# Shaping a nanobody against a Micrococcales ABM domain protein

The target is an ABM domain-containing protein from Micrococcales: MSIVVVARLFPKPGRKADFLAALEAASPAIHAERGCELYAGHEAPDGSLVLIEKWATQADLDAHAVGEPVLAYRAAKAEFEERPPVVEALVPLGYGDATRGTV

The starting binder is a 125-residue nanobody: QVQLVESGGGSVQAGGSLRLSCAASGSTSIIYAMGWFRQAPGKEREGVAALLVSSSITYYANSVKGRFTVSLDNAKNTVYLQMNSLKPEDTALYYCAAFARVLPGTSGPSGLDYWGQGTQVTVSA

Predicted structure:
Amino acid sequence: MSIVVVARLFPKPGRKADFLAALEAASPAIHAERGCELYAGHEAPDGSLVLIEKWATQADLDAHAVGEPVLAYRAAKAEFEERPPVVEALVPLGYGDATRGTV
Amino acid sequence: QVQLVESGGGSVQAGGSLRLSCAASGSTSIIYAMGWFRQAPGKEREGVAALLVSSSITYYANSVKGRFTVSLDNAKNTVYLQMNSLKPEDTALYYCAAFARVLPGTSGPSGLDYWGQGTQVTVSA
């Protein structure tokens, strides 16, 4: 059962470029992890970031949570973070066409 | 809130051992994973070892595999890092971190990253 994660991230004022550099640097290795089906950052109009993730299984997400790529990312972004992220792990509804009804 | 306090750092000769401790207090039931990070002078902070609290799954950086062991004492809410066969390149400020994440279909203050103040480890040749 796939797991969808949505995270809102809050860079410090004036440090967004540094935060983005940390996310960019970590992304290729995270994309190479087993079960990573989506790991996509977005800029929100208020200056925060929205990260949308999809993992093939809970076991894959669990391995990611303690994996070297995300540990490196967390170490790198810590200085540039205004406040803790808000994270939601979601269960897909899967309505309609599988391509357009799922992330 | 979760608060983390590291201890056990110090100076040791190459080949020696140290055991670091990280005591967690506060709302510790929300902790999903805990990990150890280090930062040498002039270097970026890097991940060393981590574990999932509920499943005993562990992770180690390649540079420390076979030498370092991370473990958890749930009764004391304390994570340990046993460091054996220490090398001068292991010299760094070592940080404990805790990570919270909610289960699928729920919401909350998950994703909060908590950091300790760090404890110094110095390994002389």

The site has a helical part, running from the target's Gln58 to Ala78, and a strand part that includes Val5 and Val86 through Leu90. Pro84 and Pro85 lie in the loop leading into that last strand. Residues are numbered sequentially along each chain, with no antibody numbering scheme.

All structures and binding outcomes here are computed estimates, and none has been measured. Each candidate is built on the current lead and compared with it. That is initially the starting nanobody, which the model cannot place reliably on the target.

## The binder's CDR loops

S107K puts a long, positive side chain in CDR3, replacing a serine with no known contacts. Predicted binding moves neither up nor down relative to the current lead. The pose stays uncertain, and the lead is unchanged.

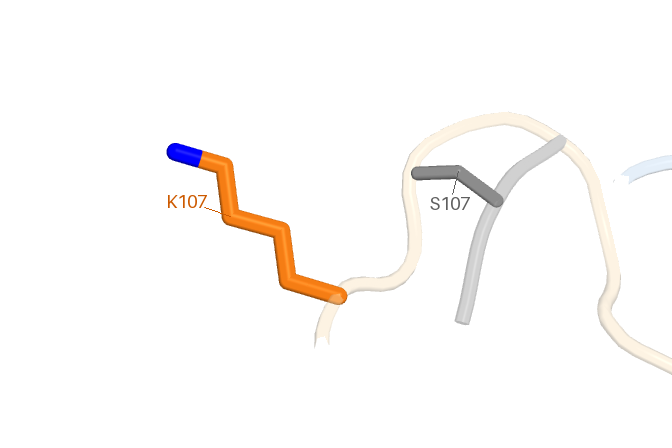
S107K, with the old binder laid onto the new pose and no target residue near enough to draw; close-ups show the old side chain in gray, the new one in orange and target residues in blue. These views use one predicted model apiece and draw its polar contacts as dashes; the text follows the consensus of the predictions, so the two can differ.

G111W swaps a CDR3 glycine, whose partners are also unknown, for bulky tryptophan. The variant is predicted to perform worse than the current lead and is dropped. Glycine may allow a bend that tryptophan resists, though no dependable pose is available to check this.

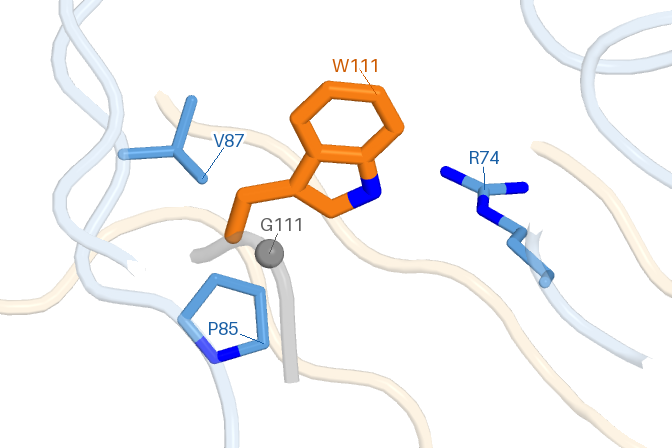
G111W with the target's Arg74, Pro85 and Val87.

L103Y replaces another unplaced CDR3 residue, a leucine, with an aromatic ring bearing a hydroxyl. Its modelled binding is judged equivalent to the lead's. The binder still finds no clear position, and leucine stays.

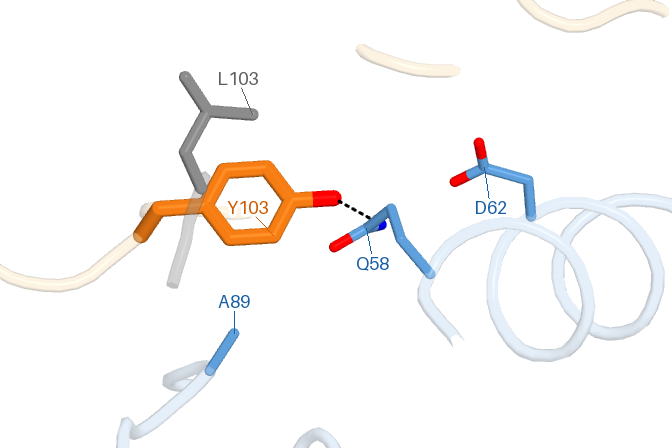
L103Y with the target's Gln58, Asp62 and Ala89.

D113K reverses the charge of a CDR3 aspartate that has no assigned partner. This mutation is predicted to hinder binding and is set aside. The negative charge may be useful, but the pose is too uncertain to show how.

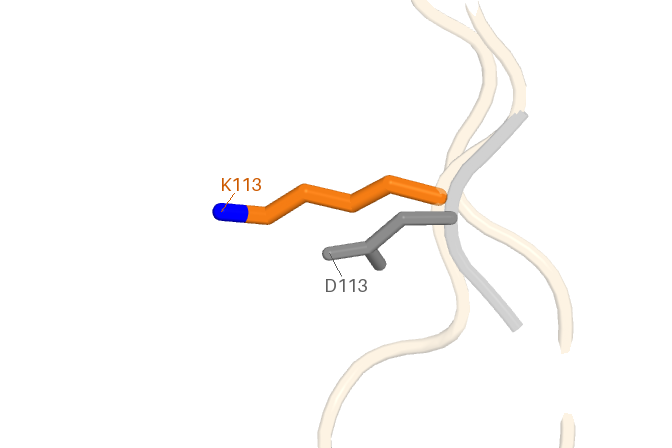
D113K, with the old binder laid onto the new pose and no target residue close enough to show.

S110Y enlarges a CDR3 serine, again without established contacts, to tyrosine. Per the model, binding holds about level. No clear docking arrangement emerges, so the lead keeps its serine.

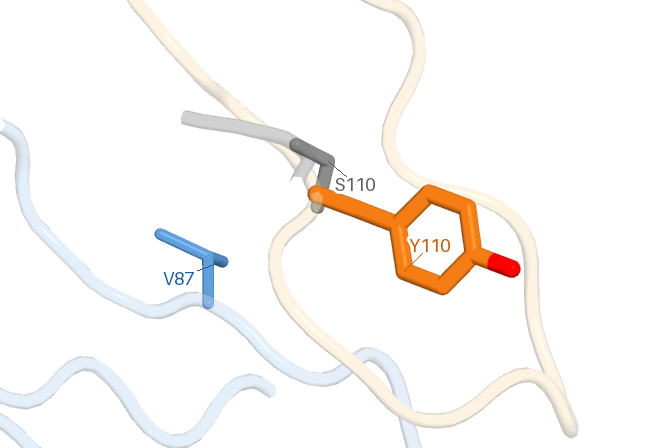
S110Y with the target's Val87.

In CDR2, A50T adds a branch and a hydroxyl to an alanine whose surroundings are unresolved. The variant is expected to perform worse than the current lead and is not kept. With neither version reliably docked, contacts offer no explanation.

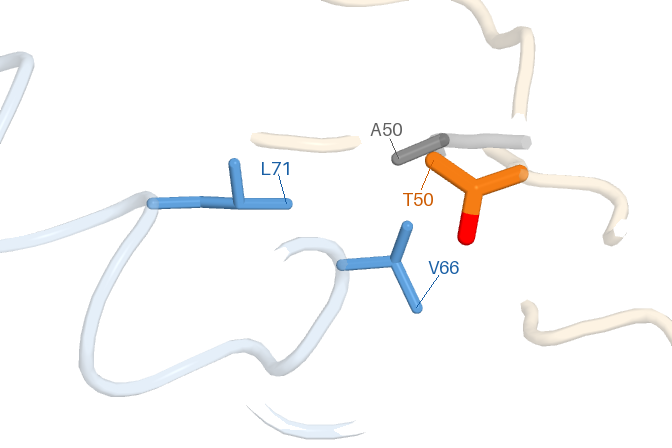
A50T with the target's Val66 and Leu71.

Y32F/Y59R alters two tyrosines with no defined contacts, removing a hydroxyl in CDR1 and trading a ring for a positive charge in CDR2. The pair's computed binding is judged worse, and both tyrosines stay. The pose remains unsettled, and the loss cannot be assigned to either mutation alone.

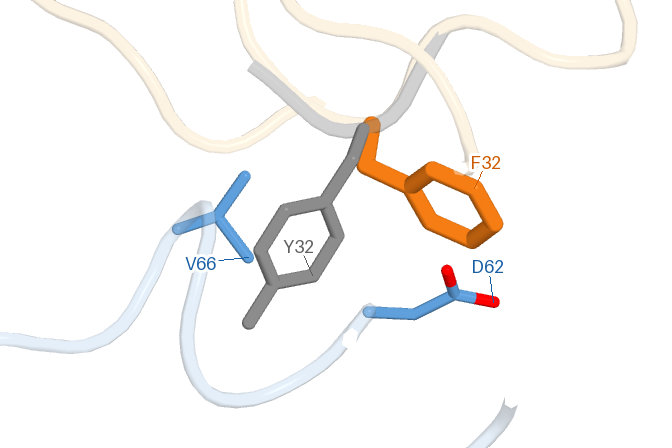
Y32F, with the old binder laid onto the new pose, beside the target's Asp62 and Val66.

L52K replaces a CDR2 leucine, likewise unplaced, with lysine. The model predicts that this hinders binding, so it is discarded. A flexible, charged chain may suit the position poorly, though there is no trustworthy structure to confirm it.

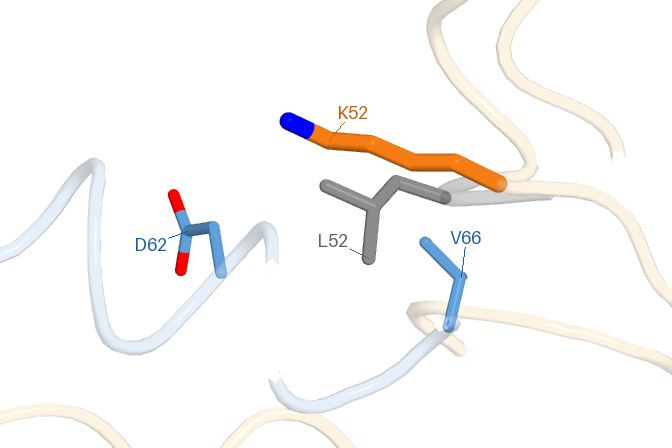
L52K with the target's Asp62 and Val66.

## The target's strands and helical face

R101M exchanges a CDR3 arginine with no known partner for uncharged methionine. Predicted binding moves upward, and this candidate becomes the current lead. The binder now has a well-defined pose, with Met101 resting against the target's Leu61, Val87, Glu88 and Ala89. That patch is mostly nonpolar, so it probably accepts a greasy, adaptable side chain more readily than a charge that is costly to bury.

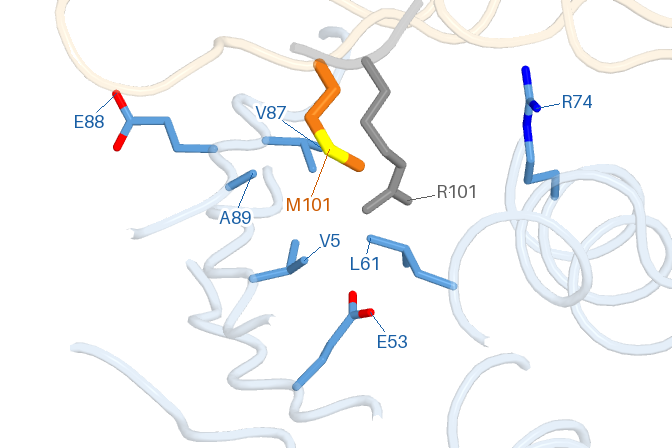
R101M among target residues including Val5, Leu61, Arg74, Val87, Glu88 and Ala89.

A50T returns on this new background, where the binder's Ala50 sits against the target's Val66 and Leu71. The variant is predicted to perform far worse than the current lead and is rejected. The defined pose disappears. Threonine has now lost on both backgrounds, suggesting that its polar branch fits badly where alanine's methyl meets a hydrophobic surface.

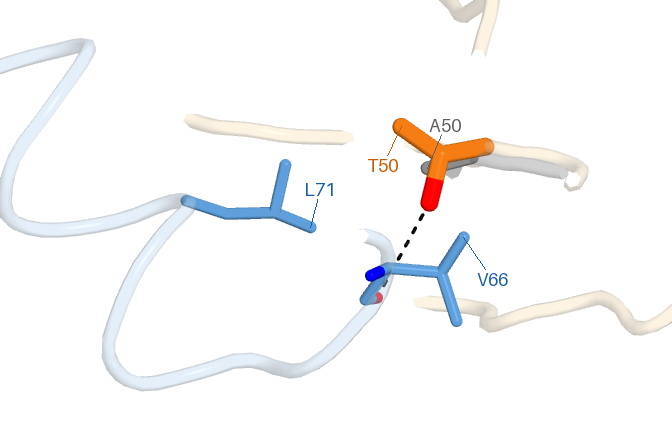
A50T on the R101M background, with the target's Val66 and Leu71.

L112S shrinks a CDR3 leucine that touches the target's Val87 and makes a backbone-to-backbone hydrogen bond with Pro85. Its modelled binding is judged far better, making it the new lead. Ser112 keeps both interactions and adds a hydrogen bond from its side chain to the backbone of Pro85. Elsewhere, the binder's Met101 reaches the target's Val5, and its Asp113 forms a salt bridge with the target's Arg74. The small polar residue likely lets CDR3 settle more snugly. That salt bridge also offers a possible reason for the earlier D113K result.

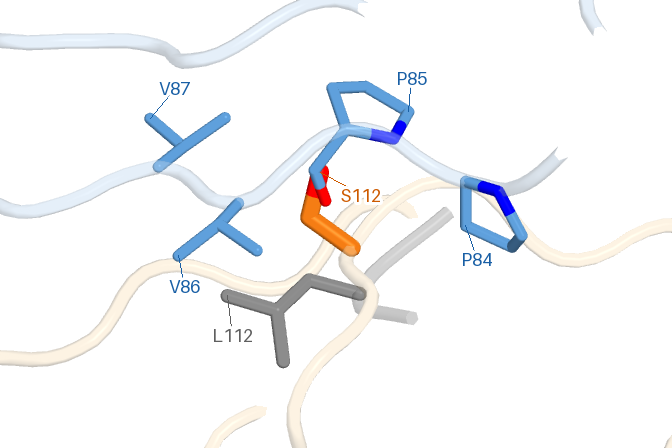
L112S with the target's Pro84, Pro85, Val86 and Val87.

## CDR2 against the helical face

Y59P puts proline in place of a binder tyrosine that lies across the target's Val66, Glu68 and Leu71. The mutation is predicted to hinder binding severely and is dropped. Pro59 reaches only Val66. Losing the broad ring probably uncovers part of the helical face, and proline may also distort the binder's backbone. Y32F/Y59R removed this ring too, consistent with it mattering.

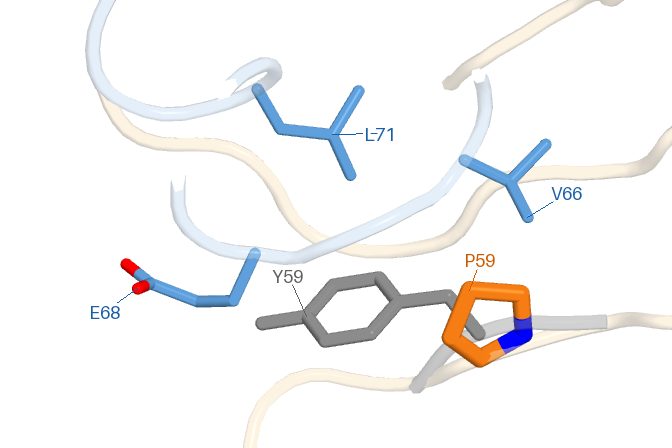
Y59P with the target's Val66, Glu68 and Leu71.

L52H changes a binder leucine that leans on the target's Asp62 and Val66. Per the model, binding moves neither up nor down, and the lead keeps leucine. His52 retains those contacts and hydrogen-bonds to Asp62, while the binder's Ile57 gains contact with Asp62 and Ala63. However, the binder's Tyr32 gives up a hydrogen bond to Asp62 and forms one with Arg74. The gains and losses may simply cancel. Given the lysine result, this position seems to prefer a compact, largely uncharged side chain.

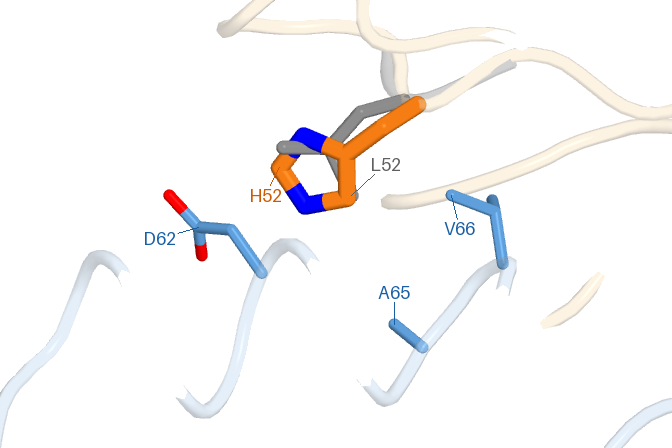
L52H with the target's Asp62, Ala65 and Val66.

## CDR3 along the strand

A100P places proline at a CDR3 alanine that only grazes the target's Val87. The variant is predicted to perform better than the current lead and takes its place. Pro100 makes no more contact than alanine did, but the binder's Asp113 now nestles against the target's Arg74. Direct contacts do not explain the gain; proline may stiffen the loop in a shape that suits the site.

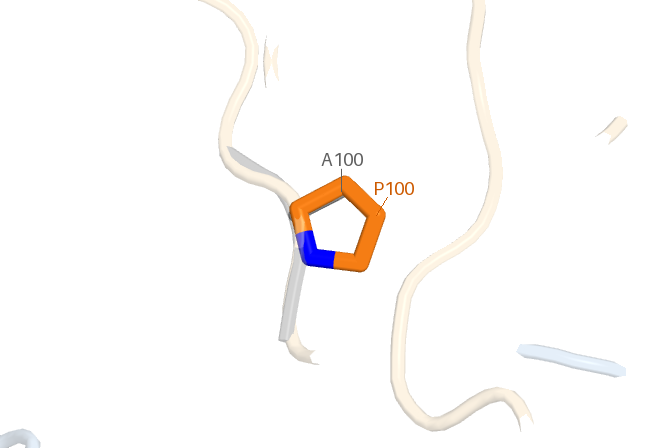
A100P, with no target residue near enough to be drawn.

L103F gives an aromatic ring to a binder position where leucine just brushes the target's Ala89. Computed binding is judged far worse, so leucine remains. Phe103 presses more fully on Ala89, but the binder's Ser112 loses Val87, and Asp113 loses both its close contact and its salt bridge with Arg74. The ring seems to win a local contact by shifting the rest of CDR3. Tyrosine was neutral here earlier, perhaps because there was then no settled fit to disturb.

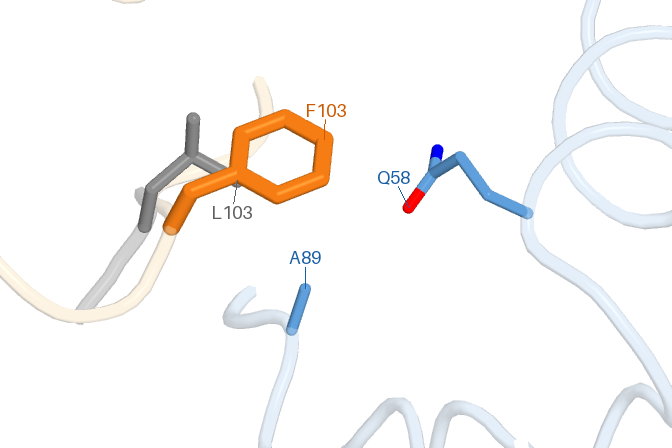
L103F with the target's Gln58 and Ala89.

G108S adds a small side chain to a CDR3 glycine with no persistent target contact. The mutation is predicted to hinder binding badly and is not carried forward. Ser108 skims the target's Val86 and Glu88, while the binder's Ser112 loses its backbone bond to Pro85 and its contact with Val87. Asp113 also fits less closely against Arg74. Glycine probably permits a turn that positions these later residues.

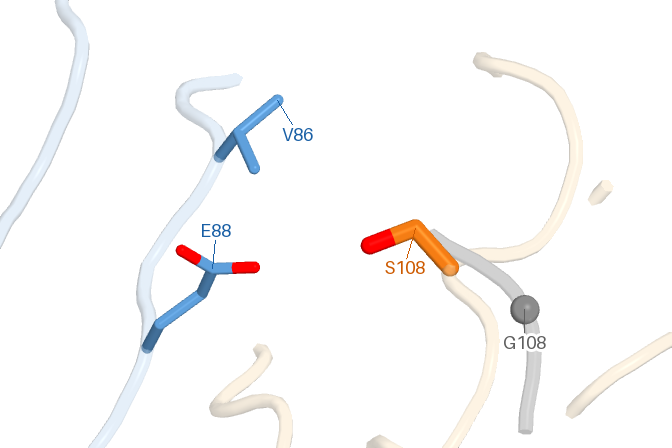
G108S with the target's Val86 and Glu88.

## Both sides of the interface

A50M/S112N enlarges two binder residues: Ala50, which meets the target's Val66 and Leu71, and Ser112, which bonds to Pro85 and touches Val87. Modelled binding moves sharply downward, and neither mutation is kept. Met50 still contacts Val66 and Leu71, but Asn112 only glances off Pro84. The binder's Phe37 gains contact with Arg74 as Asp113 loses its hold on that residue, salt bridge included. Either mutation could be responsible, though the result fits a preference for small residues at both positions.

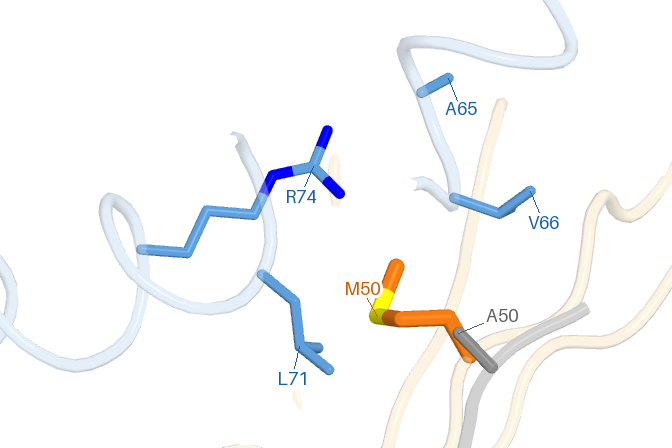
A50M with the target's Ala65, Val66, Leu71 and Arg74.

S110D puts a negative charge on a CDR3 position where serine lightly touches the target's Pro85, Val86 and Val87. The variant is predicted to perform far worse than the current lead and is discarded. Asp110 makes no lasting contact, the binder's Ser112 trades Val87 for Pro84, and Asp113 parts from Arg74. A carboxylate is probably unwelcome beside this nonpolar stretch. Uncharged tyrosine was tolerated, although in a binder without a clear pose.

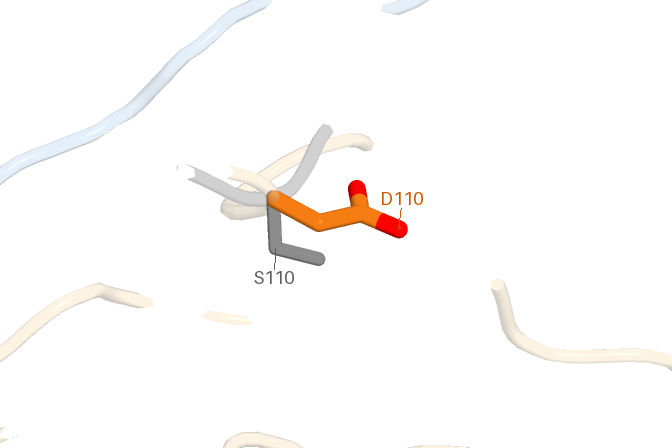
S110D, with no target residue within drawing distance.

I30S/I57L changes two binder isoleucines: Ile30 in CDR1, which has no regular target contact, and Ile57 in CDR2, which sits at the fringe of the target's Asp62 and Val66. The pair's predicted binding is judged better, and it becomes the lead. Ser30 stays clear of the target, while Leu57 settles against Asp62 and Val66. Leucine branches farther from the backbone and may reach the helix more easily, but neither mutation was tested alone, so the credit cannot be divided.

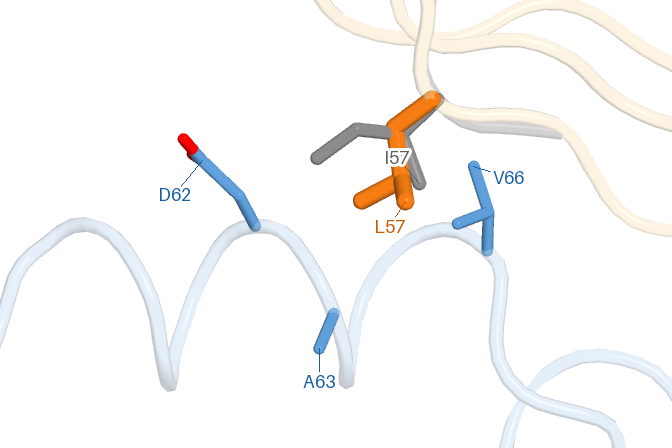
I57L with the target's Asp62, Ala63 and Val66.

## What this target wants

The best design carries I30S/I57L/A100P/R101M/L112S. It has a confidently modelled interface and is predicted to bind far better than the starting nanobody.

Its sequence is: QVQLVESGGGSVQAGGSLRLSCAASGSTSSIYAMGWFRQAPGKEREGVAALLVSSSLTYYANSVKGRFTVSLDNAKNTVYLQMNSLKPEDTALYYCAAFPMVLPGTSGPSGSDYWGQGTQVTVSA

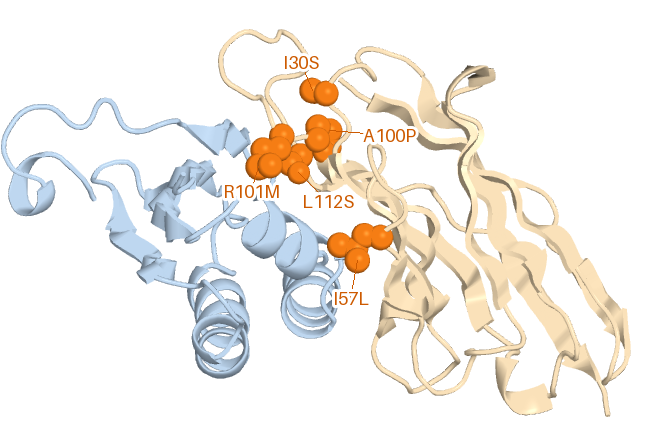
The whole final complex, with the target in pale blue, the binder in pale orange and the side chains that differ from the start as orange spheres.

Along the target's strands, the predictions favor nonpolar contact combined with backbone pairing. The binder's Met101 covers Val5, Val87 and Ala89, where a flexible hydrophobic chain does better than arginine. Val102 pairs its backbone with the target's Val87 and Ala89, and Pro104 rests on Ala89 and Leu90. Position 112 does best with a small serine, its backbone bonded to Pro85. Next door, an acidic Asp113 forms salt bridges with the target's Arg74 and Lys77, despite the like charge of nearby Glu81.

On the helical face, the predictions favor covering the target's Val66 and Leu71 with a small Ala50 and an aromatic Tyr59. Leucines at binder positions 52 and 57 meet Asp62 and Val66, with histidine an even trade at 52, and Tyr32 hydrogen-bonds to Asp62. The binder's Phe37, Arg45, Phe99 and Trp115 extend the contact across the target's Leu71 to Ala78, though these were never varied.

The predictions also favor protecting the shape of CDR3, with proline at 100 and glycines at 108 and 111. They disfavor threonine at 50, lysine at 52 or 113, proline at 59, phenylalanine at 103 and aspartate at 110. Above all, they argue against winning a local contact at the cost of the grip that Ser112 and Asp113 have on the target's Pro85, Val87 and Arg74.